Fitting a Minibinder to a Ferritin-like Protein

A lone tyrosine, the only aromatic residue of the site, sits among charged and polar neighbours on our target, a ferritin-like domain-containing protein from Alphaproteobacteria. A 73-residue minibinder faces this surface with its first two helices. All structures and binding effects here are computed, not measured.

Target sequence: MAISTLDDLFLHTLKDIYYAEKQIKKALPKMIKKASSPELVKALEAHLEETNDQIETLQSVFEMLGKPARGVKCEAIEGILEEAEEIVSEVSDEKVRDAAIIASSQAVEHYEICRYGSLIAWAGTLGHNQMVEPLRKILDQETATDAKLSMIAKSSVNDVAKTAKQTGDMEDASSEDIDMEEKPTKMTGGKSPKMNESISSKKSGMKKAS

Starting binder: QDHLSPEEREVEKQRMKRQAAYYARLYKKLIADGGYDQLDIQYAIDEMKEIAADGIAANEYEVLEVLKEILSQ

A model of the two together, with the target as the first chain:
Amino acid sequence: MAISTLDDLFLHTLKDIYYAEKQIKKALPKMIKKASSPELVKALEAHLEETNDQIETLQSVFEMLGKPARGVKCEAIEGILEEAEEIVSEVSDEKVRDAAIIASSQAVEHYEICRYGSLIAWAGTLGHNQMVEPLRKILDQETATDAKLSMIAKSSVNDVAKTAKQTGDMEDASSEDIDMEEKPTKMTGGKSPKMNESISSKKSGMKKAS
Amino acid sequence: QDHLSPEEREVEKQRMKRQAAYYARLYKKLIADGGYDQLDIQYAIDEMKEIAADGIAANEYEVLEVLKEILSQ
């Protein structure tokens, strides 16, 4: 069907995001299986349950619109998910892989945030007021998932991933090694030398610098 | 994960039954109305097949019963 009106665009985009949710539902178990951080696993599992609920919510929105729930191929989500699979499969270190999974998952979330934002605005403009709250609930869930993934990344996953790379460069025992001769692994990204050392005591000092 | 708690397993069973019911009713509506194209009909068929085949060995009876009941009406 040609996209001639805002109603046509709304329906097309609804079919597009419905397809995307189904593809995301299929992709999440694969990402969960490859994730190693318990916090990341729990976040992805919770989001899989939300995705299942979101698919049902979209089915209700199609019913309100009087249209059969059928997706149209979403090239954007296909590309995002294909790239995610490539990157995640190429990373052998499990800590670096967790960082890759988070980043790929956030690309998915921001695509969804964008689409649901448009759908909500168009629903209001088109007088589909009964669809706004269900769609906003989904948008709020996607936004919350993105924020949670950022917190997991910033609180632990990225720092651990950097340390694993240092370990892989054993020739560096660096010290060089004036600093290294014990266990400390400091690789925090380099602005302050906190990473390799005592782990916990330094965590707080970094958060602000972001 | 295959090791769902009893409560988690029940939630998943109910979700699969709802999905089976949804697509079976959609299929029947599309056939009865005649106004929908073949892509819509084939999509509903494909979804019902996927639900029936999806790792539901433990739940297959309940999902299949929902499909049979609706489609036989």

Every substitution is in the binder, and each variant is built from, and compared with, the best design so far.

Problem. Binder K29, in helix 1, makes no lasting contact with the target. What happens when K29E reverses its charge?

Solution. Predicted affinity falls sharply, and the binder can no longer be placed reliably on the target. Direct contacts do not explain the loss.

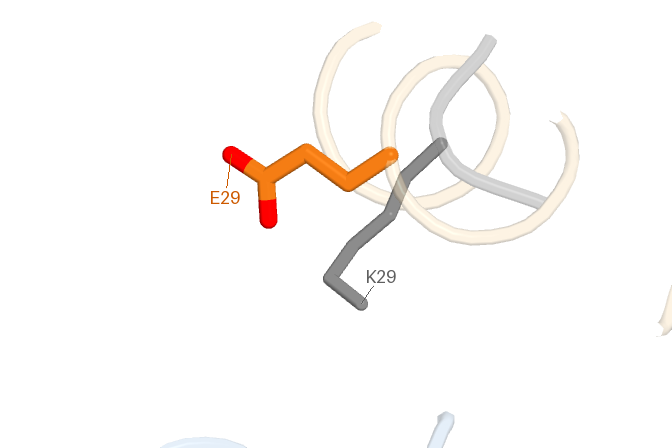
K29E is overlaid on the earlier pose, with the old side chain gray, the new one orange, and no target residue (blue in other close-ups) near enough to draw. In every panel, a dashed line is a polar contact in that particular model; the discussion ignores those that don't recur across predictions.

Problem. Binder R15, in helix 1, forms salt bridges with target E49 and D53 and rests against target N52. What does R15T do?

Solution. The modelled interaction gets much weaker, with no dependable binding position. Threonine is short and neutral, so it probably gives up the salt bridges and supplies little in return.

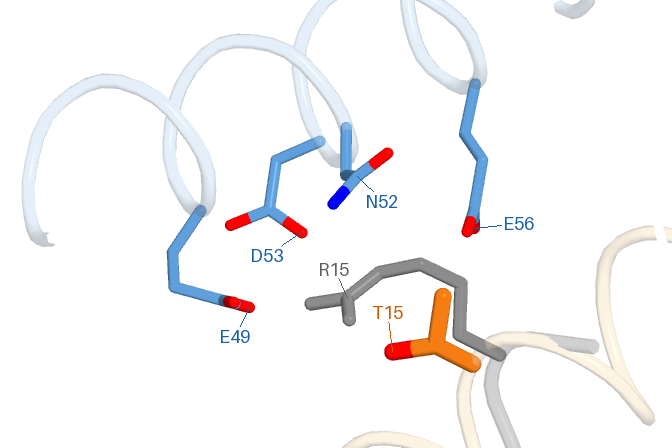
R15T is overlaid on the earlier pose beside target E49, N52, D53 and E56.

Problem. In binder helix 2, Y43 lies against target Y18 and R70, while E50 pairs with target K26. How do Y43R and E50W fare together?

Solution. Predicted affinity falls steeply, and the placement becomes uncertain. Arginine may be repelled by target R70, and tryptophan cannot form a salt bridge, but this variant does not separate the effects.

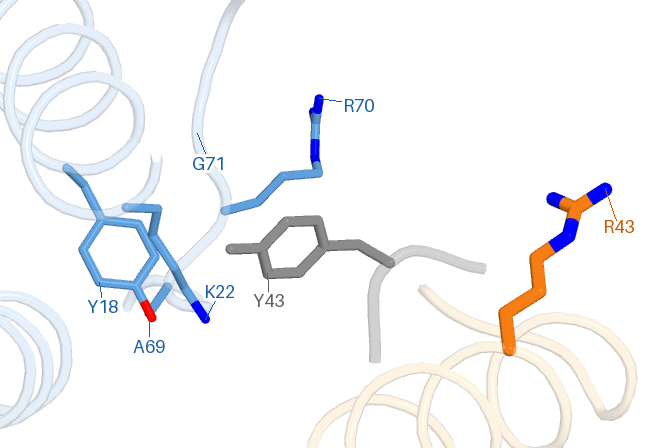
Y43R is overlaid on the earlier pose near target Y18, K22 and R70.

Problem. R15K keeps the positive charge that binder R15 offers to target E49 and D53. How does lysine compare with arginine?

Solution. The modelled interaction gets weaker, and no clear arrangement emerges. Charge alone seems insufficient: lysine lacks the broad, flat tip that lets arginine share hydrogen bonds among neighbours and lie against them.

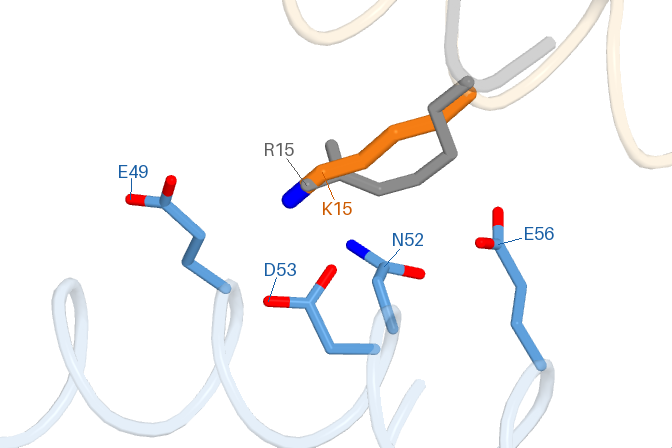
R15K is shown with target E49, N52, D53 and E56.

Problem. In binder helix 1, R18 forms a salt bridge with target E56, and Q19 hydrogen-bonds to target Q59. What follows from R18N with Q19T?

Solution. Predicted affinity falls a long way, leaving the binder's position in doubt. Both replacements are polar but shorter, and may not reach the old partners. Either could be responsible.

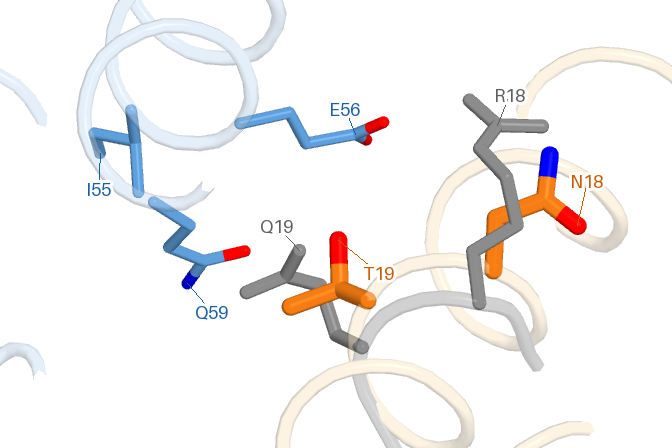
R18N and Q19T are overlaid on the earlier pose near target I55, E56 and Q59.

Problem. Suppose binder R18, the partner of target E56, changes alone. What do we expect of R18P?

Solution. The modelled interaction becomes far weaker, without a trustworthy fit. Proline removes the charge and lacks the backbone hydrogen a helix needs, so the loss may reflect a distorted helix as well as a missing salt bridge.

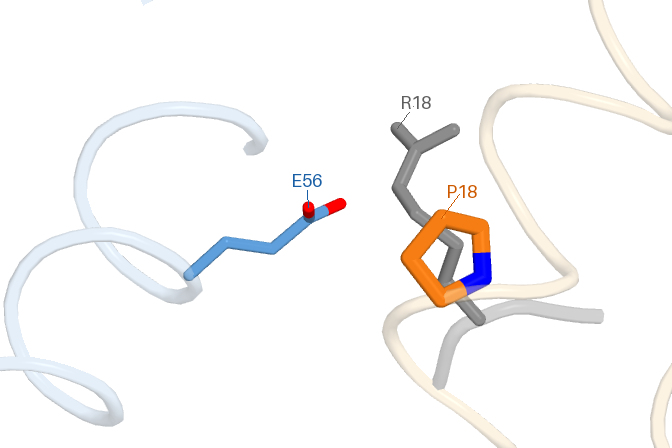
R18P is overlaid on the earlier pose beside target E56.

Problem. Binder R15 and R18 together engage target E49, D53 and E56. What if R15S and R18Y put a small polar residue and an aromatic one there?

Solution. There is a large fall in predicted affinity, and the docking is unresolved. Losing both positive charges opposite these acids is a plausible cause, though the share of each substitution is unknown.

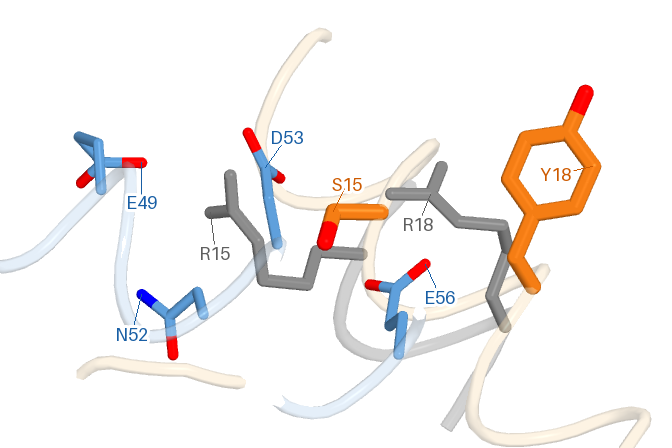
R15S and R18Y are overlaid on the earlier pose with target E49, N52, D53 and E56.

Problem. Now take E50W alone, at the binder's salt bridge with target K26. Which way does it go?

Solution. Predicted affinity falls sharply, and the binder finds no convincing position. The acid's pairing with lysine probably matters, though tryptophan's bulk may also interfere. This substitution could account for the earlier loss alongside Y43R, whose own effect remains unknown.

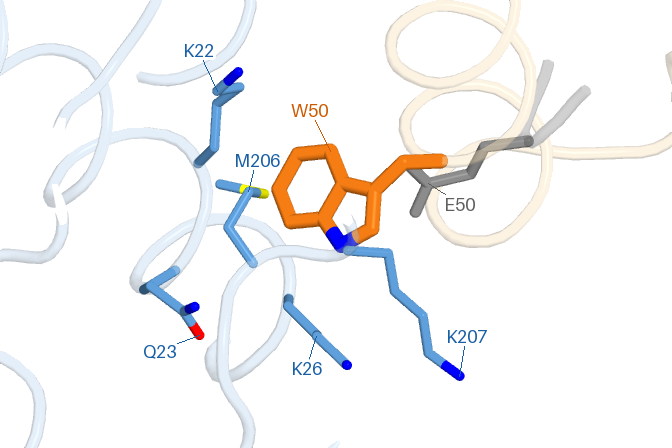
E50W is shown with target K22, Q23 and K26.

Problem. Binder Y23, in helix 1, hydrogen-bonds to target Y18, K22 and Q59, and binder E47, in helix 2, forms a salt bridge with that same K22. What comes of Y23V with E47Q?

Solution. The modelled interaction gets much weaker, and its geometry is uncertain. Valine has no hydroxyl and glutamine no charge, so together they probably undo the polar network around target K22.

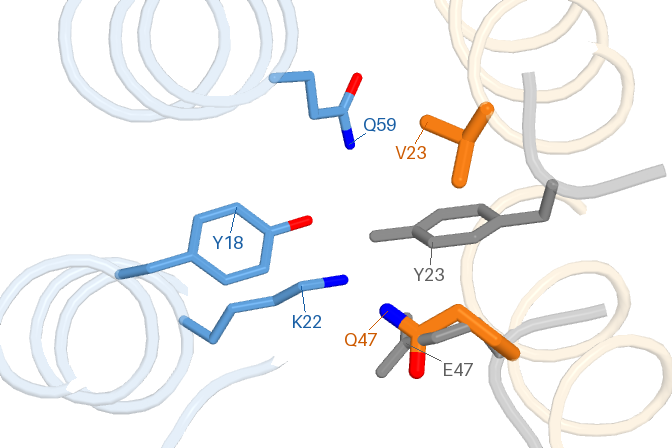
Y23V and E47Q are overlaid on the earlier pose near target Y18, K22 and Q59.

Problem. Binder Y23 and Y43 both meet target Y18, one through a hydrogen bond and the other through packing. How do Y23R and Y43L perform?

Solution. Predicted affinity falls heavily, with no reliable placement. The rings may provide a shape that arginine and leucine cannot copy, although neither substitution is tested alone.

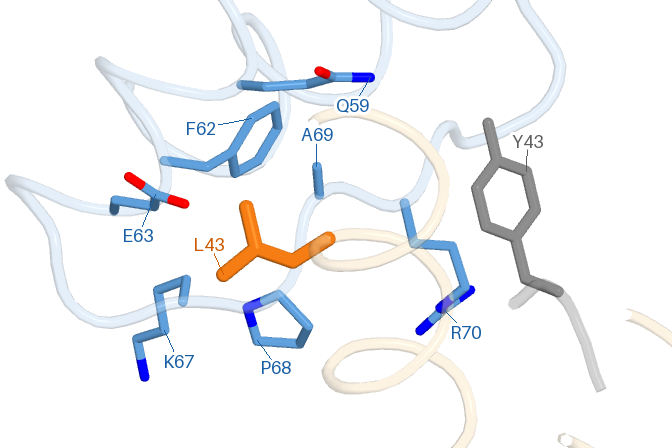
Y43L is overlaid on the earlier pose, with target P68, A69 and R70 among the residues drawn.

Problem. Binder R15 bridges to target E49 and D53, whereas Q38, in binder helix 2, has no regular partner. What is the effect of R15F with Q38T?

Solution. Predicted affinity rises greatly, and both substitutions carry forward in the best design so far. The binder shifts, and F15 lies against target K25, N52, I55 and E56. Binder E12 gains a salt bridge with target K25 and a hydrogen bond to target N52, while binder E8 comes near the like charge of target E45.

The ring probably suits the isoleucine and the carbon stems of its polar neighbours, offering a broad face that threonine, serine and lysine lack. Binder T38 still has no partner, so the contacts point to F15, but no variant isolates it.

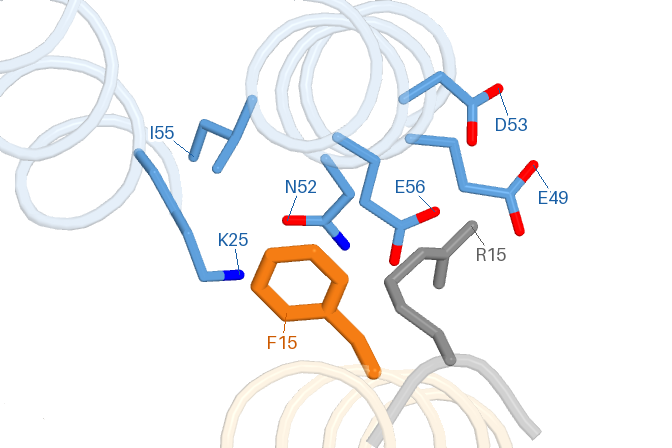
R15F is shown with target K25, E49, N52, D53, I55 and E56.

Problem. Binder L4, in the opening loop, has no settled contact, while Y22, in helix 1, leans on target Q59 and A69. Where do L4Q and Y22V take us?

Solution. The modelled interaction gets far weaker, and the binding position is unclear. Valine covers less surface than tyrosine and is less comfortable in a helix, which may explain it, but L4Q could contribute.

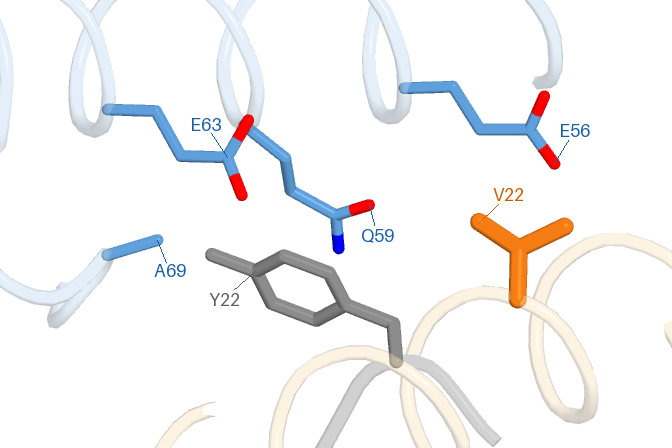
Y22V is overlaid on the earlier pose near target E56, Q59, E63 and A69.

Problem. Binder F15 touches target K25, N52, I55 and E56. Binder D40, in helix 2, meets target P68 and forms a salt bridge with target R70. What do F15Y and D40W do?

Solution. Predicted affinity falls steeply. In a shifted pose, binder Y15 loses target I55, and binder W40 rests on target K67 and P68 without the salt bridge. Binder Y36 leaves target P68, and binder E8 nears another acid, target E49. These changes apparently outweigh new packing of binder L4 against target I32 and L48, but neither substitution can be blamed alone.

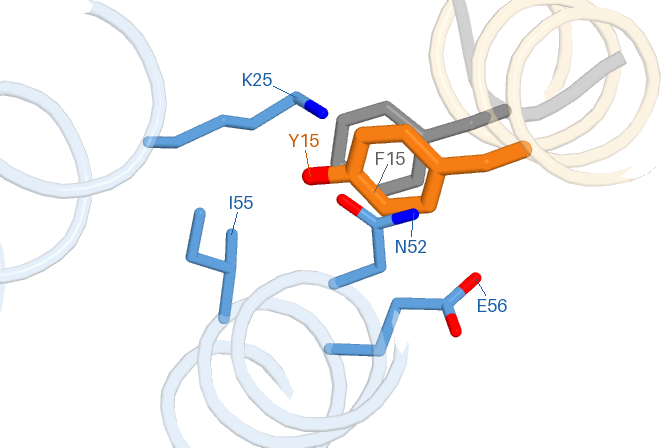
F15Y is shown with target K25, N52, I55 and E56.

Problem. Binder Q19 hydrogen-bonds to target Q59, and L39, in binder helix 2, only grazes target R70. How does Q19F with L39Q turn out?

Solution. The modelled interaction is much weaker, with no well-defined complex. Phenylalanine cannot keep the hydrogen bond. This result and the earlier Q19T variant suggest that glutamine suits the position, though both include a second substitution.

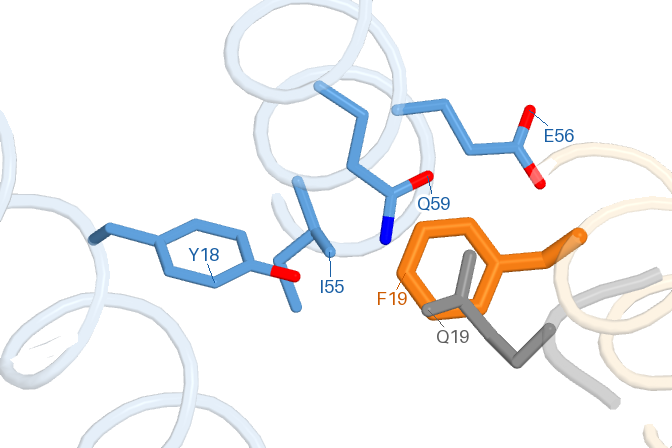
Q19F is overlaid on the earlier pose near target Y18, I55, E56 and Q59.

Problem. Binder H3, in the opening loop, brushes target K33, and binder E47 pairs with target K22. With H3E and E47D, both positions hold acids. What is the result?

Solution. Predicted affinity falls by a wide margin, and the binder cannot be positioned with confidence. Aspartate is one carbon shorter than glutamate and may reach target K22 poorly, but an effect of H3E cannot be excluded.

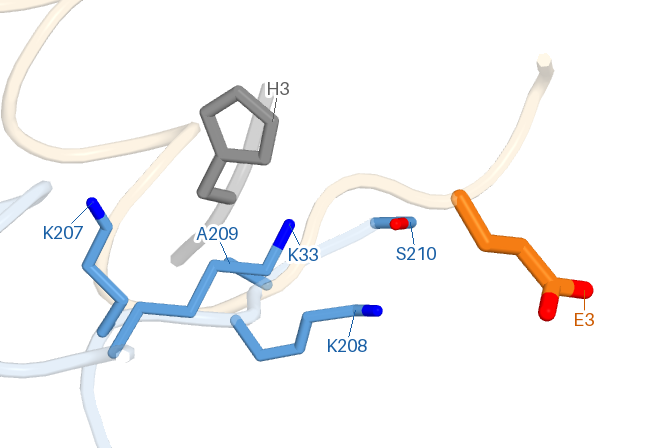
H3E is overlaid on the earlier pose near target K33, K207 and K208.

Problem. Binder Y36, in the loop between helices 1 and 2, touches target P68 and hydrogen-bonds to the backbone of target G66. What happens with Y36A?

Solution. The modelled interaction gets stronger, and Y36A joins the best design so far. Alanine makes no lasting contact, but the binder shifts. Its Y23 trades a hydrogen bond to target K22 for one to the backbone of target A69, and its Y43 settles against target G71. Removing the large ring may let the helices seat better.

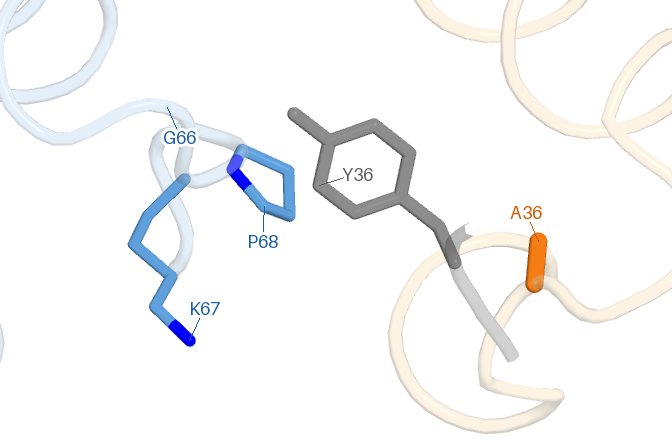
Y36A is shown with target G66, K67 and P68.

Problem. Binder E8, in helix 1, sits close to the like charge of target E45, and binder N59 lies in a loop without a target partner. What do E8A and N59G bring?

Solution. Predicted affinity rises, and both substitutions are kept. Binder A8 rests against target E45, which also gains a hydrogen bond from the backbone of binder S5. Binder H3 hydrogen-bonds to the backbone of target P29, and binder L4 meets target I32. Binder R18 loses its packing against target E56 but keeps the salt bridge. Relief of repulsion probably lets the opening loop approach, although N59G may contribute.

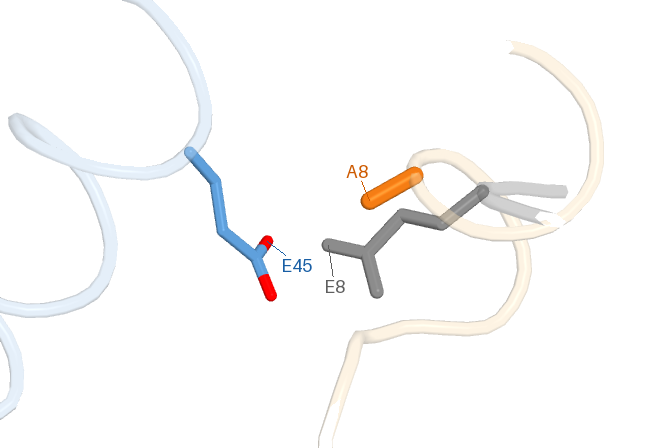
E8A is shown beside target E45.

This variant is the best overall. It carries E8A, R15F, Y36A, Q38T and N59G, and its predicted affinity is far above that of the start.

Final binder: QDHLSPEAREVEKQFMKRQAAYYARLYKKLIADGGADTLDIQYAIDEMKEIAADGIAAGEYEVLEVLKEILSQ

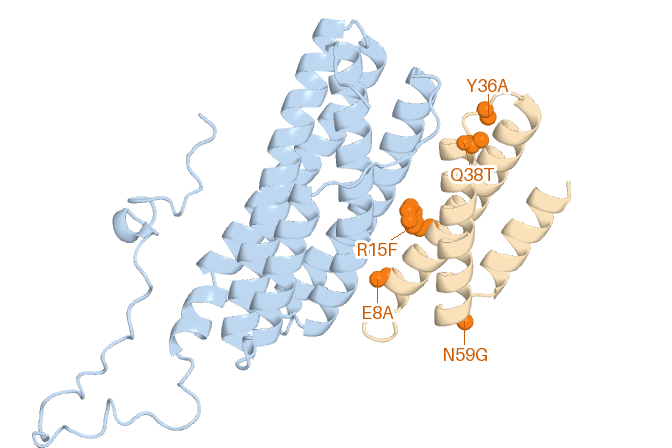
The final complex has the target in pale blue and the binder in pale orange, with side chains that differ from the start as orange spheres.

What, then, does this target want? Along binder helix 1, the predictions favor phenylalanine at 15, against target I55 and its neighbours, and a small neutral residue at 8, beside target E45, though each comes with a companion substitution. Around them, binder E12, R18 and Q19 supply long polar side chains for target K25, E56 and Q59 respectively. Binder tyrosines at 22, 23 and 43 cover the region around target Y18, Q59 and the loop from A69 to G71. In helix 2, binder acids D40, E47 and E50 answer target R70, K22 and K26, while alanine is preferred to tyrosine at binder loop position 36.

The predictions argue against shortening the long polar side chains that have partners, replacing those three tyrosines, exchanging paired acids for tryptophan, or putting proline in helix 1. They also favor keeping lysine over glutamate at binder position 29, and keeping acids away from target E45.